# Fitting a helical minibinder to a spider mite NADAR domain

This site asks a binder to cover exposed aromatic and aliphatic groups while also satisfying the charged side chains and loop backbone that lie among them. Covering a polar group costs it its water, so nonpolar contact has to be balanced against hydrogen bonding. The target is a NADAR domain-containing protein from Tetranychus urticae, possibly a single domain of it, and the binder has 65 residues. All structures and binding outcomes here come from a predictive model, not from measurement.

Target sequence: MAGLDISSLFFTEDLLNHLYGELDINTNAPSVQANRGPFAYGCRSPNQITTIVMEGNKHRVLTYNSAQHYYQSERARMMCAPELADKVRRSDQPVTDGWVPDEDYEKHVNEWDRCKVDVAFKANWLKFNQNKDLAYELLLTGNRPMVHEDSYLGGVCWGKSISWPEINRKMLMIIREDLRRRAA

Starting binder: MKQKIIDFLQFLIDIVAGALEAVRDFFKENKDGMSRDMKDFFSELIDDLFEEKQYLRKLKREAEK

In silico complex, binder last:
């Protein structure tokens, strides 16, 4: 990771695992819950996540209430459902209906599967880079392992490398190291 | 063996899809009585069930080739 600008990379599962494998994690230290409190993917961020989108010659500013809102909104947009994407993005509630019907999902599944890890990484990266207090809290975890300890989620995902708990905890630890390098 | 795998994957898809809809219905009926942490838990669970369904559907498509 030394000297690497991770904000400019396109994340695949392979790149995620490669960067994770380079991390110096203290596995003897007590773990940190990746899915609790301010680190939780669905937790409303203190500052809304903000992106700038080009629409022809115009700039449009989009805001999102959490990393999960960003992820589900981008999923809907990439599946050609811009009205659903805007509905999800503007939702004040935790998102429970941010997907297209299965038939429309299948039309775009190959494109989405190529991008979903990158979208999830960007959601987390924007959250912690646009919220200085959250970035500080993440840095305070040092190099402790970050885990999802909810056993039912691990069971549902069958322990595959593309499982959300594995992808999310690795992203948080990679972002933590990126923040540490940039603060040094 | 190929068709047995396809049929089993469809069985699993049906189970996960049913669980997804049941958890969504439970959430819709009960969310007003939930803490923010509990709402976040159910939102994550619902999205995880959706992603699991899509993963099983992907496996089924691969088995059909």
């Amino acid at each position: 990771m030394a000297g690497l600008d991770i904000s400019s990379l396109f994340f695949t599962e392979d790149l995620l695992n490669h960067l994770y494998g380079e991390l110096d994690i203290n596995t003897n230290a007590p773990s940190v819950q990746a899915n609790r409190g301010p680190f939780a993917y669905g937790c409303r961020s203190p500052n809304q996540i903000t992106t700038i989108v080009m629409e022809g010659n115009k700039h449009r500013v989009l805001t999102y209430n959490s990393a999960q809102h960003y992820y589900q909104s981008e999923r809907a947009r990439m599946m050609c459902a811009p009205e659903l994407a805007d509905k999800v993005r503007r939702s004040d509630q935790p998102v429970t209906d941010g997907w297209v019907p299965d038939e429309d999902y299948e039309k775009h599944v190959n494109e989405w599967d190529r991008c979903k890890v990158d979208v999830a990484f960007k959601a987390n990266w924007l959250k912690f880079n646009q919220n200085k207090d959250l970035a500080y809290e993440l840095l305070l975890t040092g190099n402790r392992p970050m885990v999802h300890e909810d056993s039912y989620l691990g069971g549902v995902c069958w322990g595959k490398s593309i499982s959300w708990p594995e992808i999310n905890r690795k992203m948080l630890m990679i972002i933590r190291e990126d923040l540490r390098r940039r603060a040094a | 063996m190929k068709q047995k795998i396809i049929d089993f994957l469809q069985f699993l898809i049906d189970i996960v899809a049913g669980a997804l809809e049941a958890v969504r219905d439970f959430f819709k009926e009960n969310k007003d009585g939930m803490s923010r942490d509990m709402k976040d838990f159910f939102s994550e669970l619902i999205d995880d069930l959706f992603e699991e369904k899509q993963y099983l559907r992907k496996l089924k498509r691969e088995a059909e080739k």

At the start, the binder's helix 1 rests L20, R24 and F27 against target W99 and T96. Helix 2 supplies most of the interface, with F50 against target R75, W99 and Y105, and with K53, R57 and R61 facing the acidic pair D102 and E106. Each variant carries one mutation and is compared with the best design so far.

## The W99 patch and the flanks of helix 2

The mutation R to Q at position 24, in helix 1, is computed to be neutral. The arginine lies against target W99 and hydrogen bonds to the backbone of T96, whereas glutamine keeps only the W99 contact. Elsewhere, binder L49 reaches target L153, and binder Y55 trades I162 for C157. The charge and hydrogen bond seem dispensable in this setting, and the starting design stays in place.

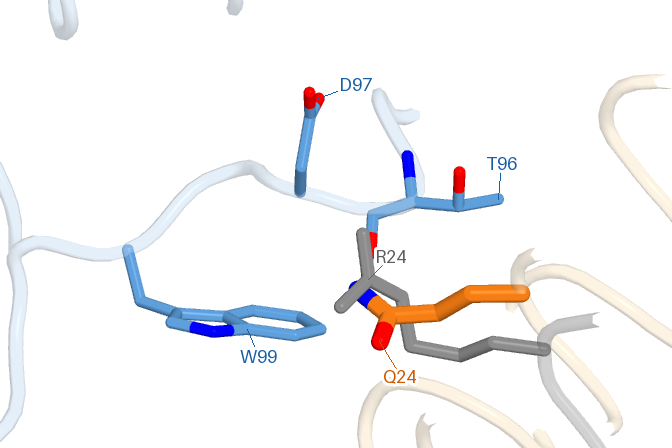
R to Q at position 24 beside target T96, D97 and W99, with the old side chain in gray, the new one in orange and target residues in blue. Only one of the repeated predictions is pictured each time, with dashes for its possible hydrogen bonds; the description keeps to bonds found in a majority of the models.

On helix 2, E to Y at position 52 is computed to be favorable. Glutamate only grazes target W158, while tyrosine settles against V156. An aromatic ring plausibly suits this hydrophobic stretch better than a carboxylate does. Binder L49 also gains L153, and binder D47 exchanges its salt bridge with R75 for a hydrogen bond to Q68, so the benefit may be spread over several contacts. This variant becomes the best design so far.

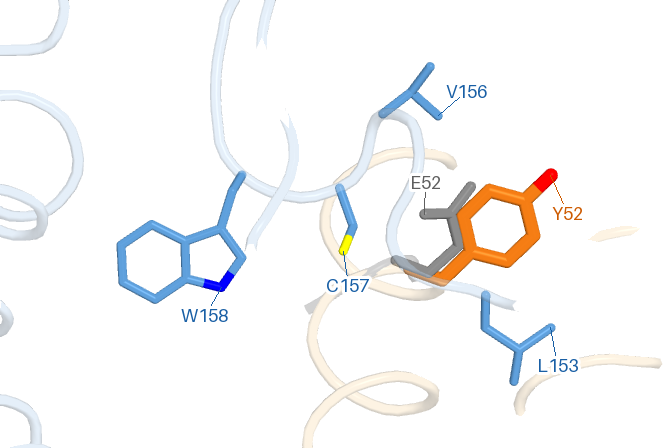
E to Y at position 52, with target L153, V156, C157 and W158.

Changing D to S at position 37, early in helix 2, is computed to make no real difference. Aspartate has only marginal contact with target G37, and serine finds no lasting partner. With so little interaction to lose, a tie is unsurprising. D37 is retained.

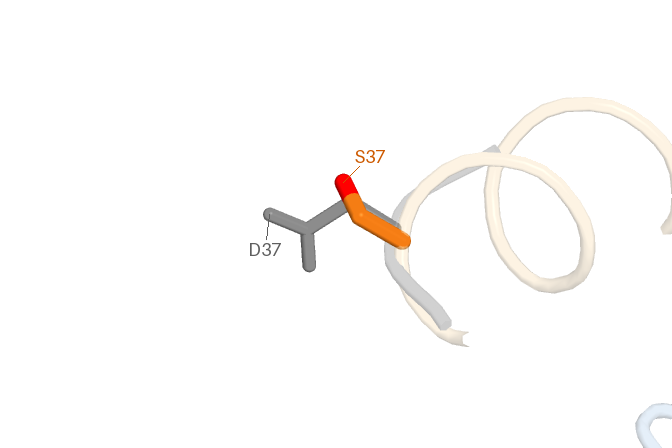
D to S at position 37, with the old binder laid onto the new pose and no target residue near enough to draw.

The variant with Q to F at position 54, in helix 2, is computed to be unfavorable. Glutamine hydrogen bonds to target D102 and leans on Y105. Phenylalanine touches W99, D102, Y105 and E106, but it cannot supply that bond, and binder R24 loses its packing against T96 and W99. Placing a nonpolar ring against carboxylates probably costs more than the broader contact returns. Q54 stays.

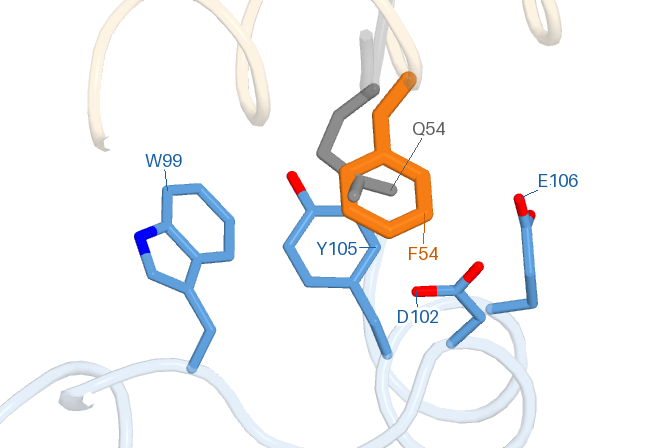
Q to F at position 54 among target W99, D102, Y105 and E106.

Back on helix 1, R to Y at position 24 is computed to be neutral. Like arginine, tyrosine contacts target W99 and bonds to the T96 backbone, and it adds packing and a backbone hydrogen bond at G98. The pose shifts, however, and binder D47 loses target Q68, so gains and losses may cancel. Arginine, glutamine and tyrosine all reach W99, which may be what this position mainly needs. R24 is kept.

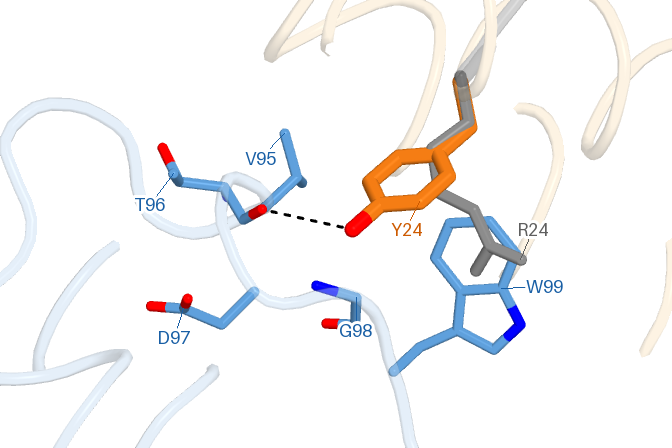
R to Y at position 24 near target V95, T96, D97, G98 and W99, with the old binder laid onto the new pose.

## The target's R36–C43 loop and the binder's charged surface

Replacing D with L at position 40, in helix 2, is computed to be favorable. Aspartate touches only target A40, whereas leucine nestles against target R36, A40, G42 and C43. The small residues of this loop appear to leave room for a branched hydrocarbon, which also sheds water more easily than a carboxylate. L40 joins Y52 in the best design so far.

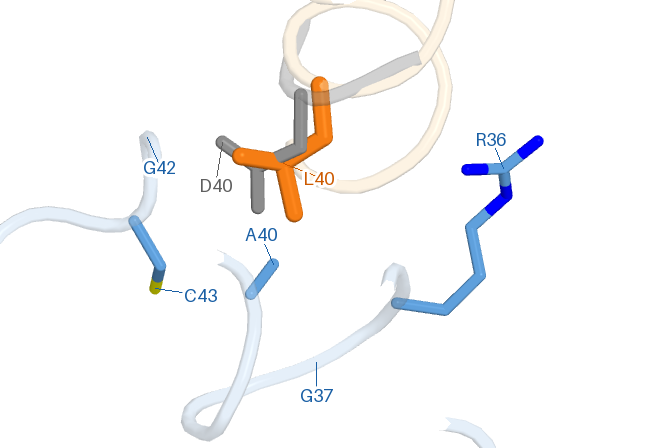
D to L at position 40 against target R36, G37, A40, G42 and C43.

Further along helix 2, E to I at position 51 is computed to leave binding about level. Glutamate forms a salt bridge with target R75 and touches W158, and isoleucine gives up both for contact with C157. Binder D47 takes over the pairing with R75 while losing Q68, so a neighboring acid may be compensating. E51 remains.

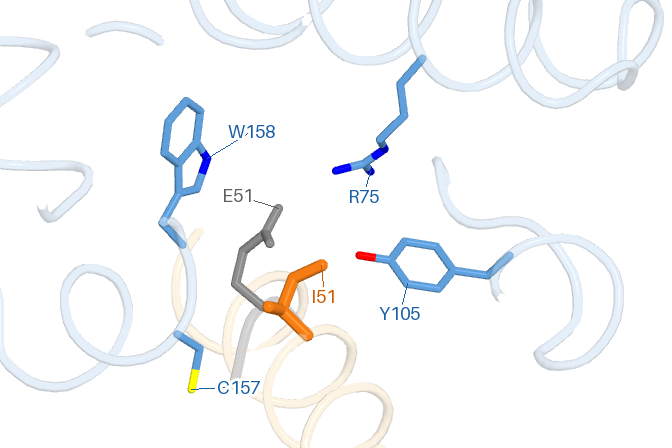
E to I at position 51, with target R75, Y105, C157 and W158.

The conservative mutation K to R at position 58, late in helix 2, is computed to be neutral. Lysine just brushes target K160, and arginine is similarly distant from C157 and G159. The charge is preserved and neither side chain engages firmly. The mutation is not carried forward.

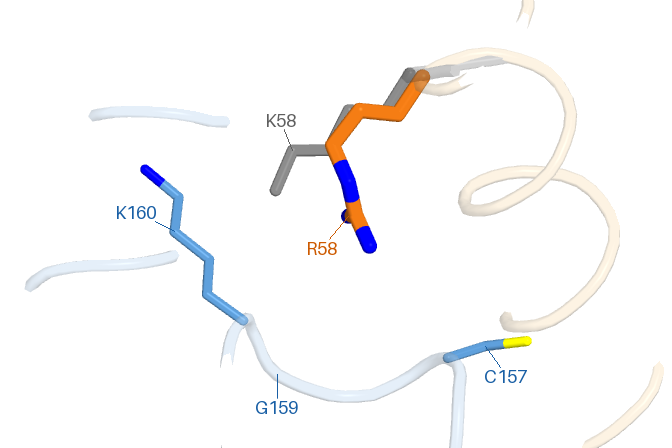
K to R at position 58 near target C157, G159 and K160.

Reversing a charge on helix 1, E to K at position 29 is computed to be favorable. Neither residue has a persistent contact with the target, so the contacts do not explain the result. An effect on overall charge or on the helix itself is possible but unproven. The best design so far now carries K29, L40 and Y52.

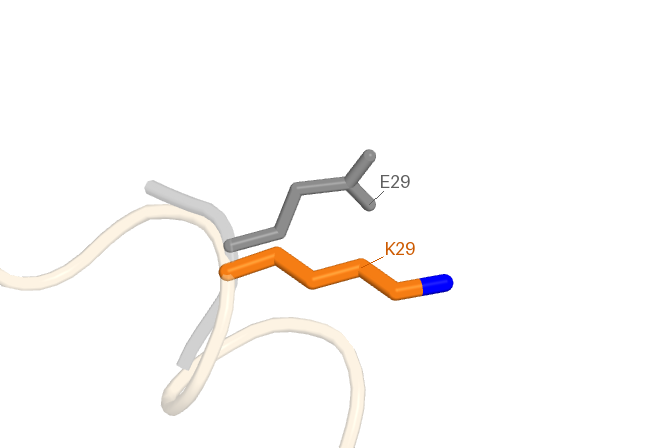
E to K at position 29, with no target residue near enough to draw.

For L to Q at position 40, the effect is computed to be strongly unfavorable. Glutamine still touches target A40 and G42 and hydrogen bonds to the backbone of G42 and C43, but it lacks leucine's packing against R36 and C43. Binder D37 also loses target R36, and binder E44 loses its links to N35 and R36. The new hydrogen bonds apparently cannot replace a nonpolar fit that helps seat the neighboring residues. Leucine stays.

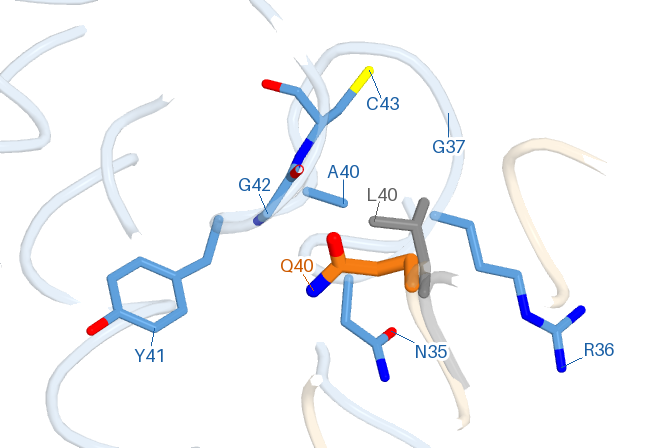
L to Q at position 40 beside target N35, R36, G37, A40, Y41, G42 and C43.

At the same site, L to F at position 40 is also computed to be unfavorable by a wide margin. The ring meets target A40, Y41 and G42 but misses R36 and C43, and on helix 1, R24 and F27 both lose target V95. Hydrophobicity alone is therefore not enough. Taken with aspartate and glutamine, this suggests that the loop selects for leucine's shape as well as its nonpolar character, and L40 is retained.

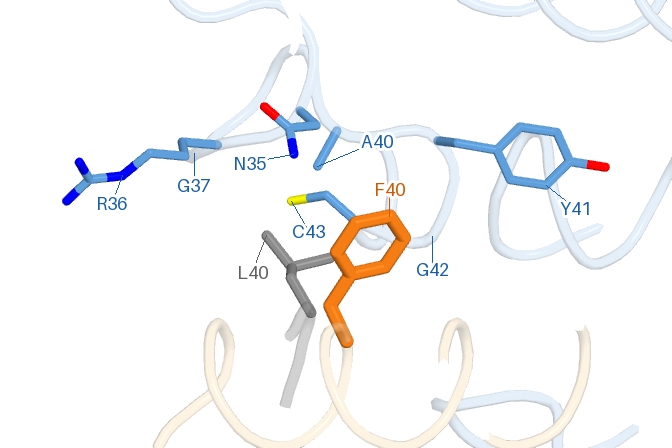
L to F at position 40, with target N35, R36, G37, A40, Y41, G42 and C43.

## The Q93–T96 surface and the acidic patch

In helix 1, F to E at position 27 is computed to be highly unfavorable. Phenylalanine spans target Q93, V95 and T96, while glutamate reaches only T96. Other helix 1 contacts go too: R24 with the V95 backbone, K28 with T96, and K31 with D92. New contacts from binder K39 and S43 to target P94 do not make up for this. The broad ring seems to hold this helix in place, and F27 stays.

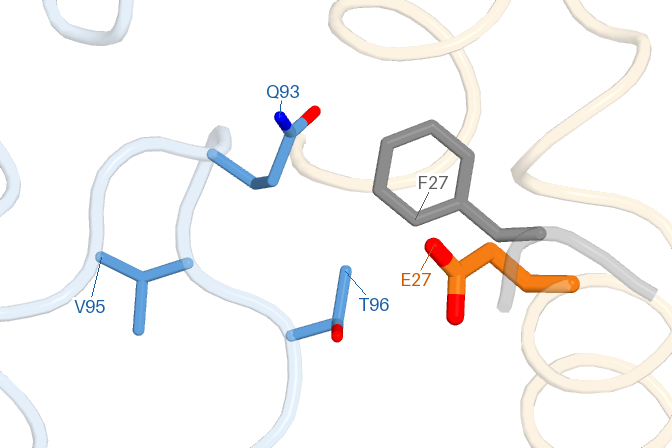
F to E at position 27 against target Q93, V95 and T96.

The charge reversal R to E at position 57, in helix 2, is computed to be strongly unfavorable. Arginine forms salt bridges with target D102 and E106. With glutamate, the model cannot place the binder reliably, so no new contacts can be described. Repulsion between neighboring acids is the likely cause, and R57 is kept.

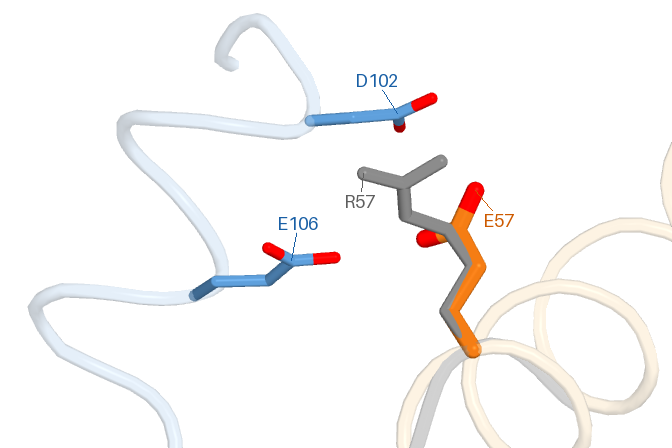
R to E at position 57 near target D102 and E106, with the variant laid onto the earlier design's pose.

With F to K at position 27, the outcome is computed to be very unfavorable. Lysine keeps only target T96, and the same contacts of binder R24, K28 and K31 disappear as with glutamate. Since opposite charges give the same pattern, the missing ring is a better explanation than the sign of the charge. The mutation is discarded.

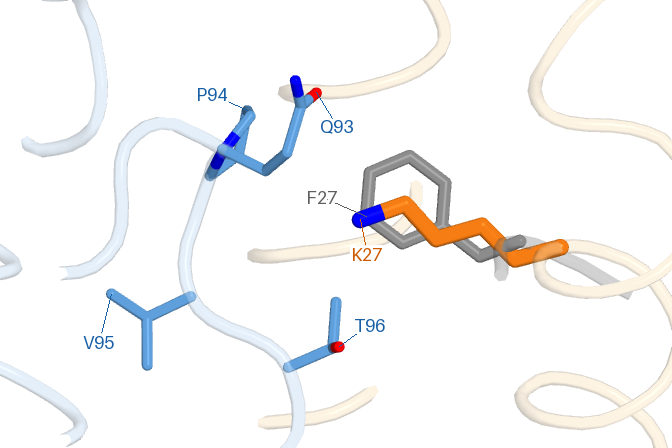
F to K at position 27, with target Q93, P94, V95 and T96.

## The middle of helix 2 and the adjoining helix 1

The mutation E to T at position 44, in helix 2, is computed to be unfavorable. Glutamate hydrogen bonds to target N35 and S151 and pairs with target R36, linking separate loops. Threonine, shorter and uncharged, holds none of them, and binder R36 and D37 also lose contacts with target G37. Both reach and negative charge appear useful here, so E44 stays.

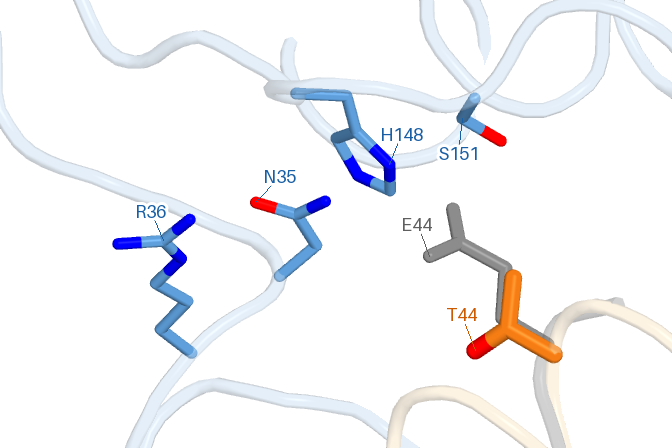
E to T at position 44 among target N35, R36, H148 and S151.

Putting V in place of Q at position 54 is computed to be unfavorable. Valine preserves the contact with target Y105 but cannot hydrogen bond to D102, and binder R24 and F27 lose V95. A small and a large nonpolar residue have now both fallen short of glutamine, which points to the D102 bond more than to size. Q54 is retained.

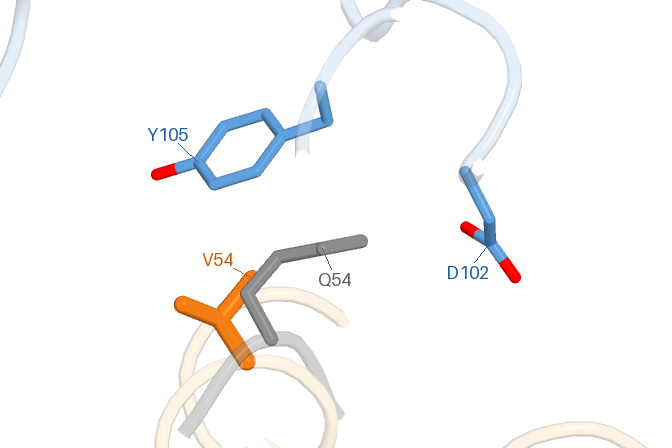
Q to V at position 54, with target D102 and Y105.

Adding a hydroxyl on helix 2, F to Y at position 50, is computed to be strongly unfavorable. Tyrosine keeps phenylalanine's contacts with target R75, W99 and Y105 and gains a hydrogen bond to the V100 backbone, so the local contacts do not explain the loss. On helix 1, however, R24 loses V95, and F27 loses Q93 and V95. Accommodating the hydroxyl may nudge the binder out of register. F50 stays.

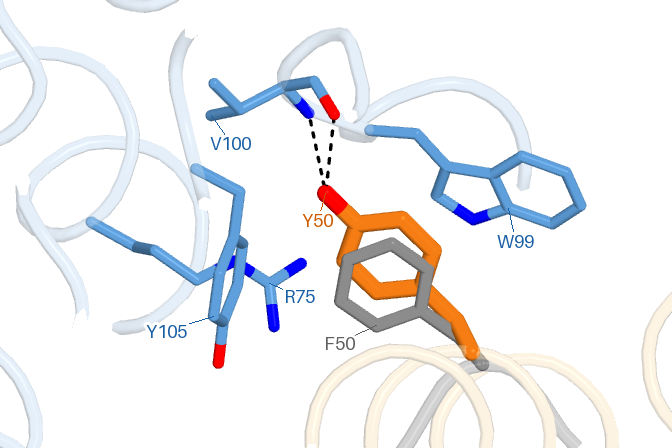
F to Y at position 50 among target R75, W99, V100 and Y105.

The nonpolar exchange F to M at position 27 is computed to be unfavorable to a large degree. Methionine touches only target T96, and binder R24, K28 and K31 lose the same partners as with the charged replacements. Even an uncharged flexible chain does not cover Q93 and V95, which suggests that the broad, flat shape of the ring matters. F27 is kept.

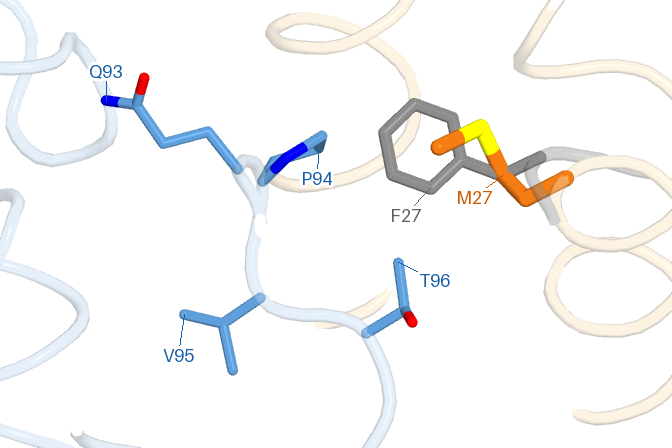
F to M at position 27 beside target Q93, P94, V95 and T96.

## What the target wants from a binder

The best design overall combines E to Y at position 52, D to L at position 40 and E to K at position 29. Its predicted binding is far better than that of the start, and its interface is modelled with confidence. In this complex, binder Y52 rests against target C157.

Final binder: MKQKIIDFLQFLIDIVAGALEAVRDFFKKNKDGMSRDMKLFFSELIDDLFEYKQYLRKLKREAEK

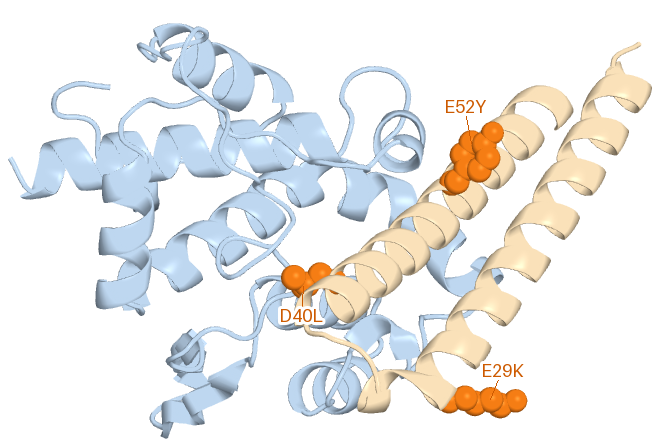
The whole final complex, with the target in pale blue, the binder in pale orange and the side chains that differ from the start as orange spheres.

The predictions favor nonpolar side chains of particular shapes: phenylalanine at binder position 27 across target Q93, V95 and T96, leucine at 40 in the target's R36–C43 loop, and phenylalanine at 50 against R75, W99 and Y105. Tyrosine is preferred to glutamate at 52, beside target V156 and C157.

Around these, they favor matched polar groups: glutamate at 44 for target N35, R36 and S151, glutamine at 54 for D102, and arginine at 57 for D102 and E106. Lysine at 29 is favored for reasons the contacts do not reveal. Positions 24, 37, 51 and 58 tolerate the replacements tried.

The predictions argue against a flexible chain at 27, a polar or aromatic residue at 40, a short uncharged one at 44, a hydroxyl on the ring at 50, a nonpolar residue at 54 and an acid at 57. An added hydrogen bond or a wider contact is no assurance of better predicted binding, especially when contacts elsewhere along the helices are lost.